Substitutions in a minibinder against a YhgA-like domain protein

The target is a putative transposase, a YhgA-like domain-containing protein from Eubacteriales.

Target sequence: MLFEVHYFQNIHWFQTDLQQVCGFLQRTNDKTALREYVKANEEVFSKLEEDTFDLLTVMSGIRAMKLIKRDVETVGGEFDMCKAFDDMMRDSKQEGIREGRREGERKTEERMNELIQKLVYAGRINDLLQASNNKKYRKKLMAELGIA

Starting minibinder: SPSSPVEFFLRLLIQLIHAVRRGDLSEARDFVRKQARAMAKEREDEDDDDDDDGDDFDDDDDFLDDADIDRAVNALIKLVLALQ

Folding the sequences together gives this model.
Amino acid sequence: MLFEVHYFQNIHWFQTDLQQVCGFLQRTNDKTALREYVKANEEVFSKLEEDTFDLLTVMSGIRAMKLIKRDVETVGGEFDMCKAFDDMMRDSKQEGIREGRREGERKTEERMNELIQKLVYAGRINDLLQASNNKKYRKKLMAELGIA
Amino acid sequence: SPSSPVEFFLRLLIQLIHAVRRGDLSEARDFVRKQARAMAKEREDEDDDDDDDGDDFDDDDDFLDDADIDRAVNALIKLVLALQ
């Protein structure tokens, strides 16, 4: 196997996991947007490792995910988040995810996710640290990186 | 908002990156576990109209148990190690 192919497998997996985790967590207050995001990334979310599924449950605080966890386990020991959302929506449309729909807030979270991914991918961890604690610095980095 | 899930996740990730660089993985794991448990507690308090019900049964006051948190911490550590 060429080094480049091996490198792509490792880097792609990492970027996808971080991007997918951040994308999920930034949408937890808008169940429609969250479901659409999970479905648009079905190739990742239909076969989550247990540890990743649990990370999303803990960080998001979505109680329904814990309740349905065993129902969405696949034969390979992975977890199908797409099925989880389909089941939660069918069983109780008004339950689970509270809808906190402000478009400005959603756009702000999307910009934050994009900033984080660009900084991590570029290896700019010191900037990531400073951006987490400094709103003015975050905005400056967003402008530098061409983020909305 | 300072307590959004993504901001909290990133703070934990950053703290864990620093700890791994220093070789303090076991201390970092304990710290991240404590923070994740505290966040889970805080989010339960911010749930909508229900949230209180103390504990009568063994089902609802244990939204997240130690095994859930340990697995989440393992996933977070995997992400940090991939950054190295």
């Amino acid at each position: 196997m060429l080094f480049e192919v091996h490198y792509f497998q490792n880097i792609h997996w990492f970027q996808t996991d971080l991007q997918q985790v951040c994308g999920f967590l930034q949408r937890t207050n808008d169940k429609t947007a969250l479901r659409e995001y999970v479905k648009a990334n079905e190739e990742v979310f239909s076969k989550l490792e247990e540890d990743t599924f649990d990370l999303l449950t803990v960080m998001s605080g979505i109680r329904a995910m814990k309740l349905i966890k065993r129902d969405v386990e696949t034969v390979g020991g992975e977890f199908d988040m797409c099925k989880a959302f389909d089941d939660m929506m069918r069983d109780s449309k008004q339950e689970g995810i509270r809808e906190g729909r402000r478009e400005g807030e959603r756009k702000t979270e999307e910009r934050m996710n994009e900033l984080i991914q660009k900084l991590v991918y570029a290896g700019r961890i010191n900037d990531l640290l400073q951006a987490s604690n400094n709103k003015k610095y975050r905005k400056k980095l967003m402008a530098e990186l061409g983020i909305a | 908002s300072p307590s959004s899930p993504v901001e909290f996740f990133l703070r934990l990730l950053i703290q864990l990156i620093h700890a791994v660089r220093r070789g303090d993985l076991s201390e970092a794991r304990d710290f991240v576990r404590k923070q994740a448990r505290a966040m889970a507690k805080e989010r339960e308090d911010e749930d909508d109209d229900d949230d209180d019900d103390g504990d009568d049964f063994d089902d609802d006051d244990d939204f997240l148990d130690d095994a859930d948190i340990d697995r989440a911490v393992n996933a977070l550590i995997k992400l940090v190690l991939a950054l190295q």

Binding was never measured, so every structure and outcome here is a computed prediction.

The first mutant, V6K/F9N/D60F, ranked worse than the starting design, which remained the parent. In the parent's first helix, F9 sat among the target's L18, V21, C22, L25 and M59, while V6 lay against target L25 and Q26. Binder D60, in the long loop, only grazed target R63. The mutant could not be placed reliably, plausibly because polar side chains had replaced hydrophobic ones on a greasy surface.

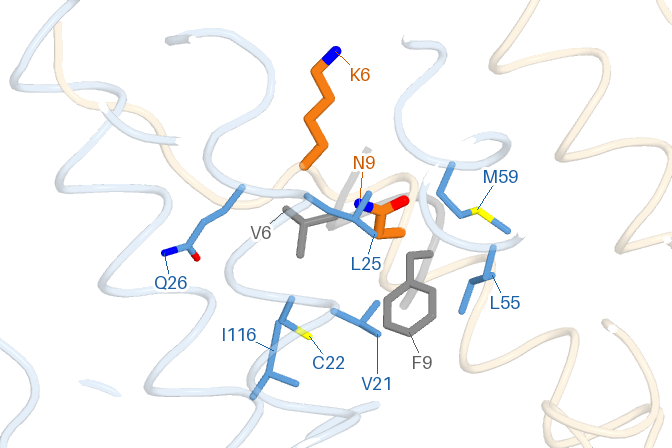
F9N and V6K on the parent's pose, with old side chains gray, new ones orange and target residues, including V21, C22, L25, Q26 and M59, blue. In every panel, a dashed line is a polar contact in that particular model; the text counts only contacts that most of the models share.

F9L/I17V/F63Q was predicted to weaken binding sharply, and no dependable complex emerged. Leucine kept binder position 9 hydrophobic but may have been too small for the pocket. The mutant also lost the loop ring F63, which had rested on target R63, and shortened I17, which hardly reached target I125.

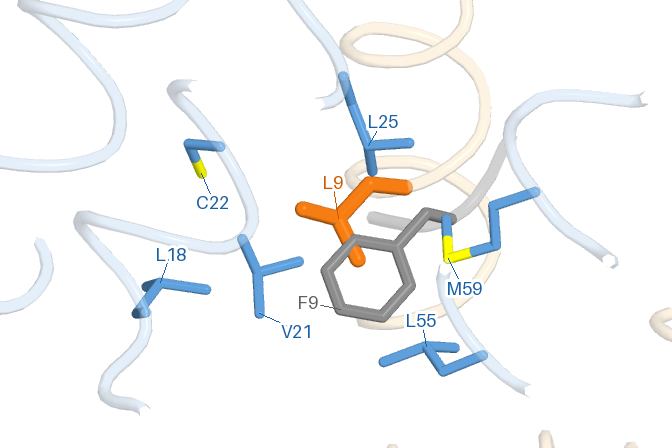
F9L among target L18, V21, C22, L25, L55 and M59.

F9L/R71Y also ranked far worse, again without a trustworthy pose. Besides losing the F9 ring, the binder gave up R71, a third-helix arginine that formed salt bridges with target E50 and D54. Tyrosine cannot supply that charge, so either substitution could have been responsible.

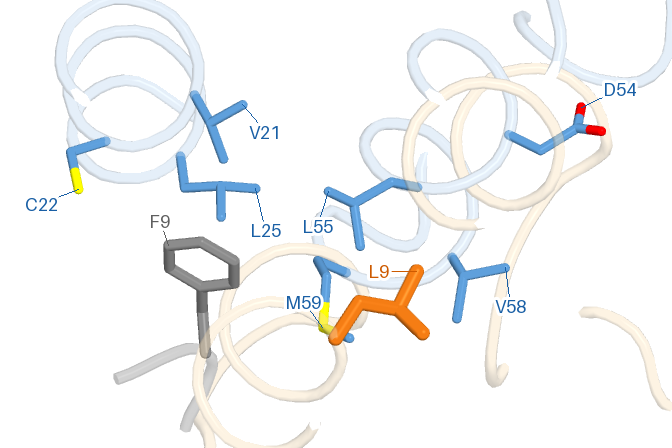
F9L on the parent's pose, with target V21, C22, L25, L55 and M59.

L10R/L83N was expected to hurt badly. Binder L10 had leaned on target I116, and L83, at the end of the third helix, on target F14. The model found no convincing arrangement for the mutant, perhaps because both hydrophobic contacts had been handed to side chains that prefer water.

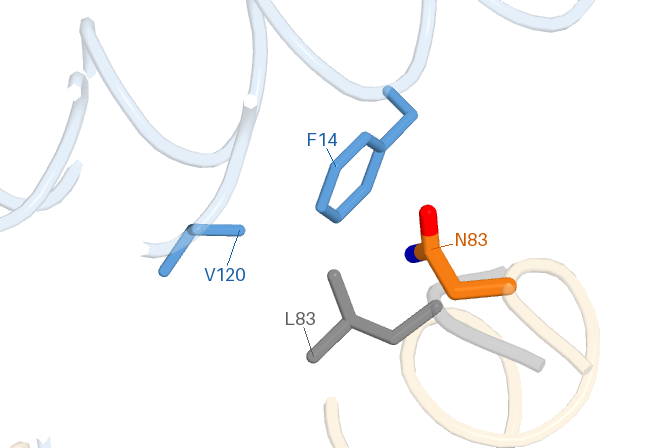
L83N on the parent's pose, near target F14 and V120.

V6I/D70E left the ranking essentially unchanged and was not kept. The larger I6 still met target L25 and Q26 and also reached C22, while binder position 70 had no lasting contact as either acid. The pose moved, bringing binder P5 against target S60, but the additional contacts brought no clear benefit.

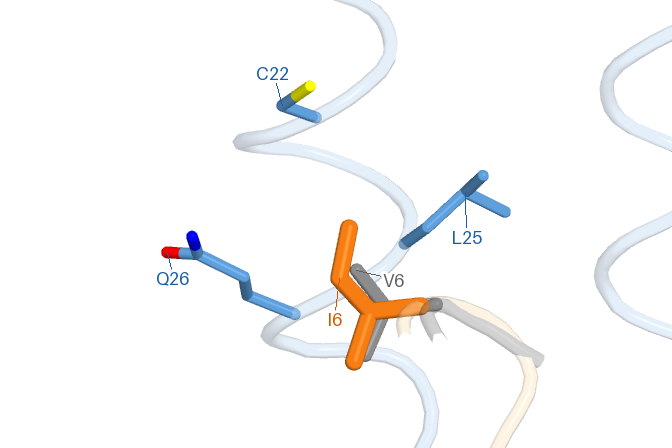
V6I beside target C22, L25 and Q26, with the parent laid onto the mutant's pose.

E7K/N74E/K78F ranked far below the parent and had no reliable pose. Binder K78 had paired with target E49 and D51, and N74 had brushed D51, while E7 had no regular partner. Removing a positive charge and adding a negative one beside this acidic patch probably made it a poorer match.

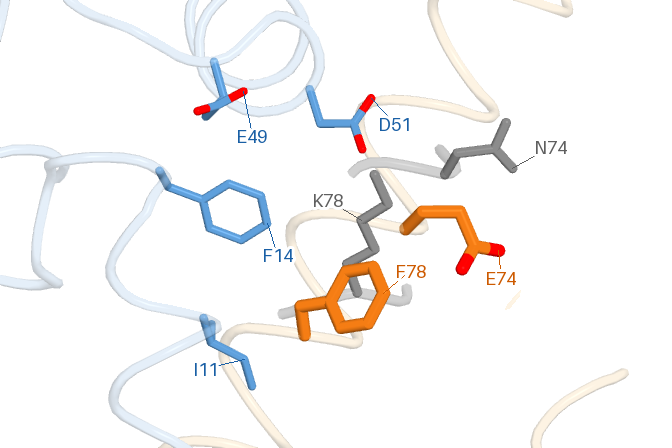
K78F and N74E with target I11, F14, E49 and D51.

With F8M/R11L, predicted binding stayed about level, so the parent was retained. Binder F8 had touched target M59, a contact that methionine did not hold. Meanwhile L11 reached target S132, where the arginine had made no consistent contact. Either both changes mattered little, or a loss and a gain cancelled.

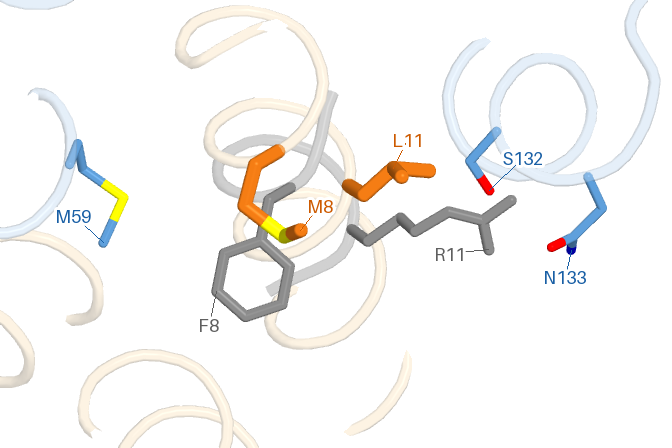
R11L and F8M with target M59, S132 and N133.

P5H/F9Q was predicted to weaken binding greatly, leaving the binder's placement uncertain. Its P5 had rested on target L25, next to the pocket holding F9, and both positions became more polar. Asparagine, leucine and glutamine at position 9 had now all appeared in poorer mutants. That suggests the pocket suits a large hydrophobic ring, although other substitutions came along each time.

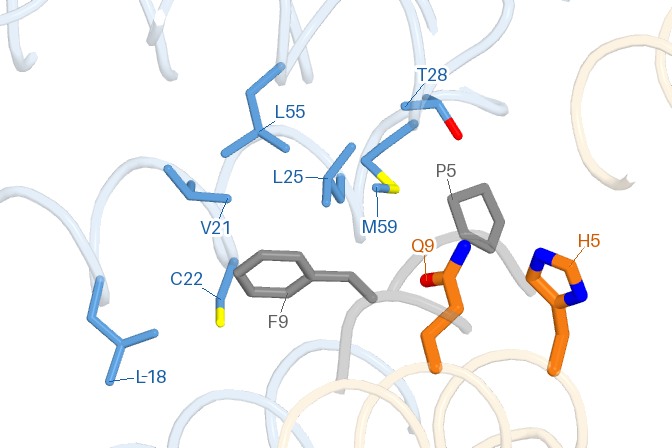
F9Q and P5H on the parent's pose, with target L18, V21, C22, L25, T28 and M59.

A steep drop in rank followed R11E/R71E, for which no credible complex was found. Binder R11 had no stable target contact, whereas R71 lay against target E50, D51 and D54. Glutamate there would trade salt bridges for repulsion. Together with the earlier tyrosine mutant, this points to a preference for positive charge at position 71, despite the target's nearby K69.

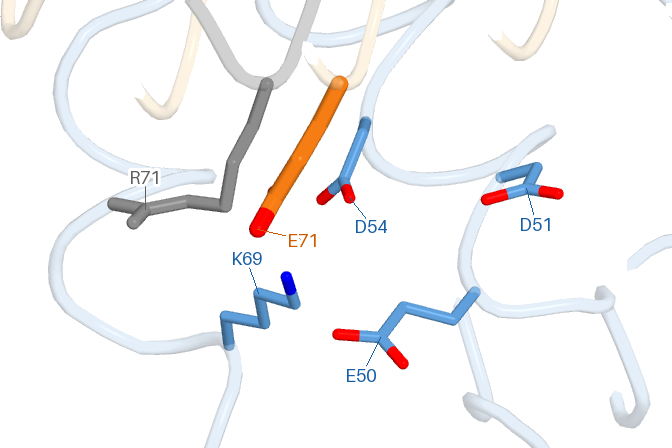
R71E with target E50, D51, D54 and K69.

F63L/A72K/A82L was expected to hurt considerably. On the binder's third helix, A72 had fitted against target L55 and V58, and A82 against target F14. Alanines in such places often leave little spare room, so larger residues may have pushed the helix away. With the loop's F63 also replaced and no dependable pose to inspect, the cause stayed open.

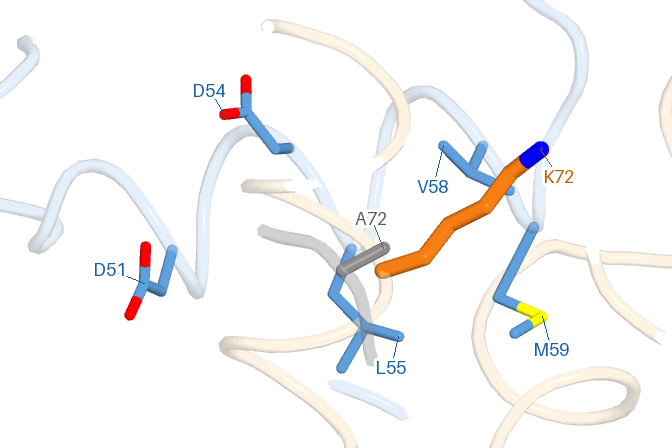
A72K on the parent's pose, with target D51, D54, L55, V58 and M59.

F57H/L64M/D68E ranked far better and became the new parent. In the binder's loop, M64 kept the leucine's contact with target V58 and extended to D54. On the third helix, E68 preserved the salt bridge to target K66 and also lay against D54, although their like charges remained close. Binder A72 gained contact with target D54 too, while binder M39 left target M59. Position 57 of the binder had no persistent contact before or after. The longer, flexible side chains at 64 and 68 may have seated this region better, but their contributions were not separated.

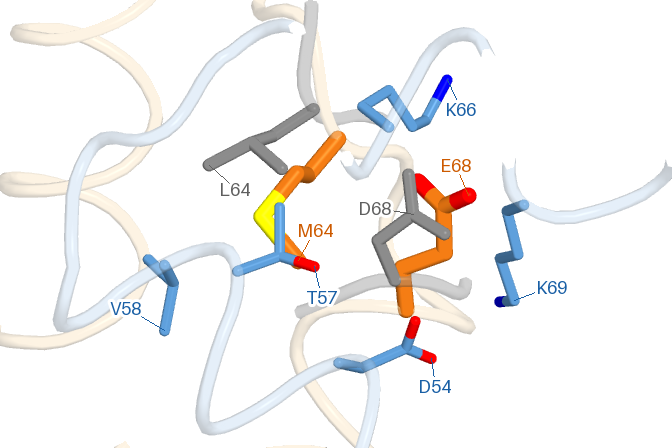
D68E and L64M with target D54, T57, V58, K66 and K69.

R43W/A72S/L83V ranked worse than this new parent. On the binder's second helix, R43 had been lying against target R63, and tryptophan found no lasting partner. S72 hydrogen bonded to the backbone of target D54 and L55, while V83 just skimmed target F14 and L18, where this parent's leucine had no steady contact. Binder P5 also came off target L25. The new hydrogen bonds apparently did not make up for what was lost.

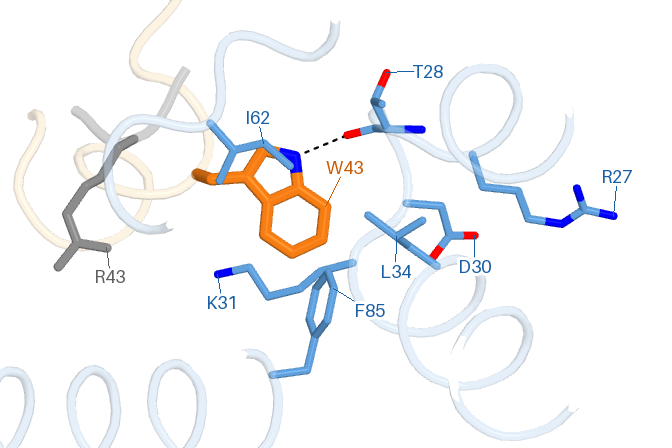
R43W with target R27, T28, D30, K31, L34, I62 and F85, with the parent laid onto the mutant's pose.

M39V/F63Q was predicted to weaken binding. The parent's M39 reached target T57, V58 and G61, but the shorter valine held none of them. Binder F63 had covered target R63 and K66, with a backbone hydrogen bond to K66, whereas glutamine only grazed K66. Binder A72 lost target D54 as well. Reduced packing at both substituted positions is the likely explanation.

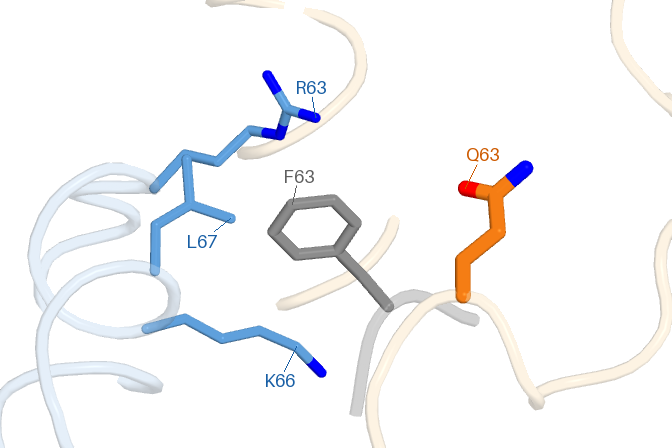
F63Q near target R63, K66 and L67.

M39L/A72D ranked much worse and could not be positioned with confidence. Binder A72 had been against target D54 and L55, so aspartate would put a charge beside both another acid and a hydrophobic side chain. Lysine and serine had also appeared here in poorer mutants, consistent with a snug site that suits alanine. Leucine at binder position 39 may additionally have lacked methionine's reach.

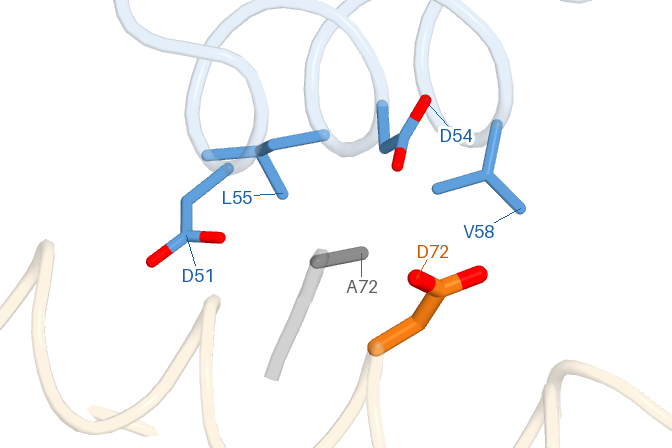
A72D on the parent's pose, with target D51, D54, L55 and V58.

E7Q/E68Y was expected to hurt severely, and its pose was unresolved. In this parent, binder E7 formed a salt bridge with target R138, and binder E68 formed one with target K66. Both were removed, which probably outweighed any relief of the repulsion between position 68 and target D54.

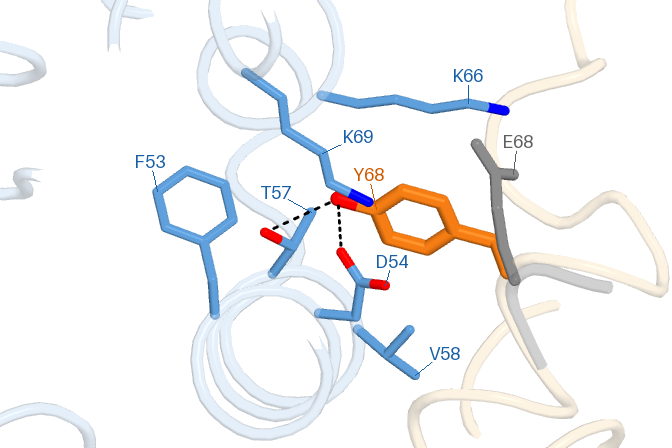
E68Y with target F53, D54, T57, V58, K66 and K69.

F63Y/M64T/N74Y fell far behind the parent in rank. The binder shifted, and Y63 and T64 only brushed target K66, giving up the earlier packing on target R63, D54 and V58. Binder A72 also left D54. New contacts formed between binder Y74 and target F8, binder E44 and target R63, and binder E68 and target V58, but seemingly did not compensate. Keeping a ring at 63 was not enough to hold the loop in this combination.

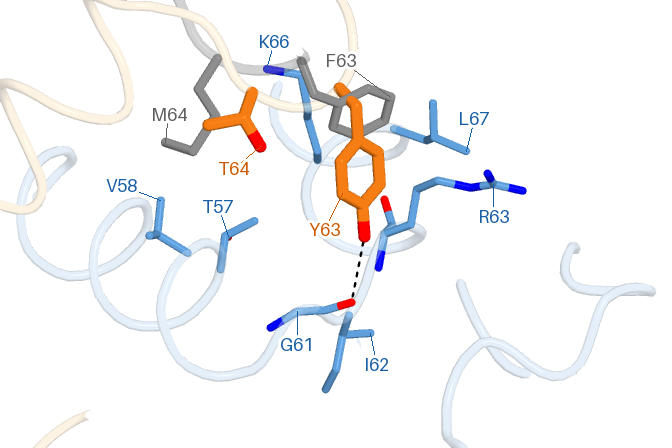
F63Y and M64T with target T57, V58, G61, I62, R63 and K66.

L10F/A36F was predicted to strengthen binding substantially and was kept. On the binder's second helix, A36 had scarcely reached target V58, but phenylalanine spread across L55, V58 and M59. On the first helix, position 10 went from touching target C22 to resting on I116. Binder M39 regained target M59, while binder L12 lost M59 and binder F63 lost its packing on target K66. The rings probably filled unused space along hydrophobic surfaces, though neither was tried alone.

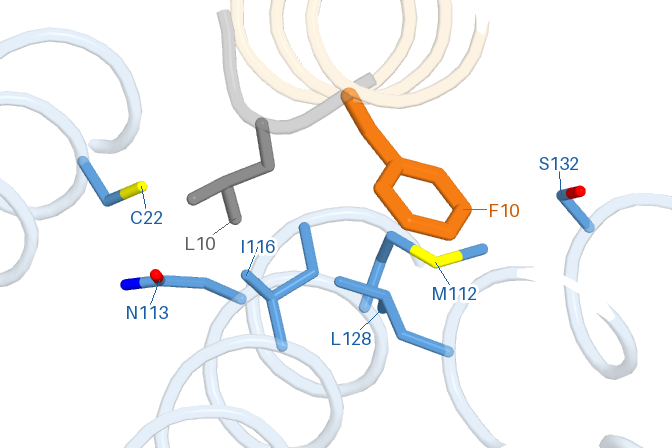
L10F with target C22, M112, N113, I116, L128 and S132.

The best design overall therefore carried L10F/A36F/F57H/L64M/D68E. It ranked far better than the start, and its interface was predicted with confidence.

Final sequence: SPSSPVEFFFRLLIQLIHAVRRGDLSEARDFVRKQFRAMAKEREDEDDDDDDDGDDHDDDDDFMDDAEIDRAVNALIKLVLALQ

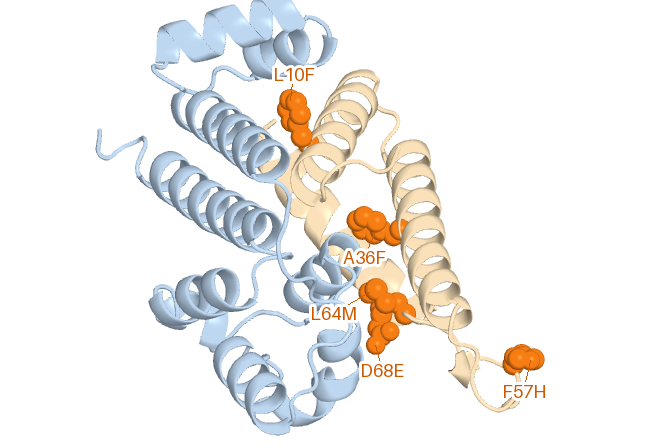
The final complex, with the target pale blue, the binder pale orange and side chains that differ from the start shown as orange spheres.

Every mutant combined substitutions, so preferences at individual positions are inferences. The predictions favor a hydrophobic core with large rings: binder F9 in the pocket of target L18, V21, C22, L25 and M59, F10 against target I116, and F36 over target L55, V58 and M59. Flexible methionines at binder 39 and 64 and phenylalanine at 63 extend the packing along the target from D54 to R63. At the edges, binder I14, I17 and H18 meet target L129, and binder L79, A82 and L83 cover target F14.

Along the binder's third helix, the predictions favor small residues where the fit is close, notably A72, and complementary charges around them. That means R71 toward target E50 and D54, K78 toward target E49, and E68 toward target K66 and K69. They disfavor shrinking F9 or making it polar, putting bulk or charge at 72, shortening the methionines, and neutralizing or reversing those paired charges.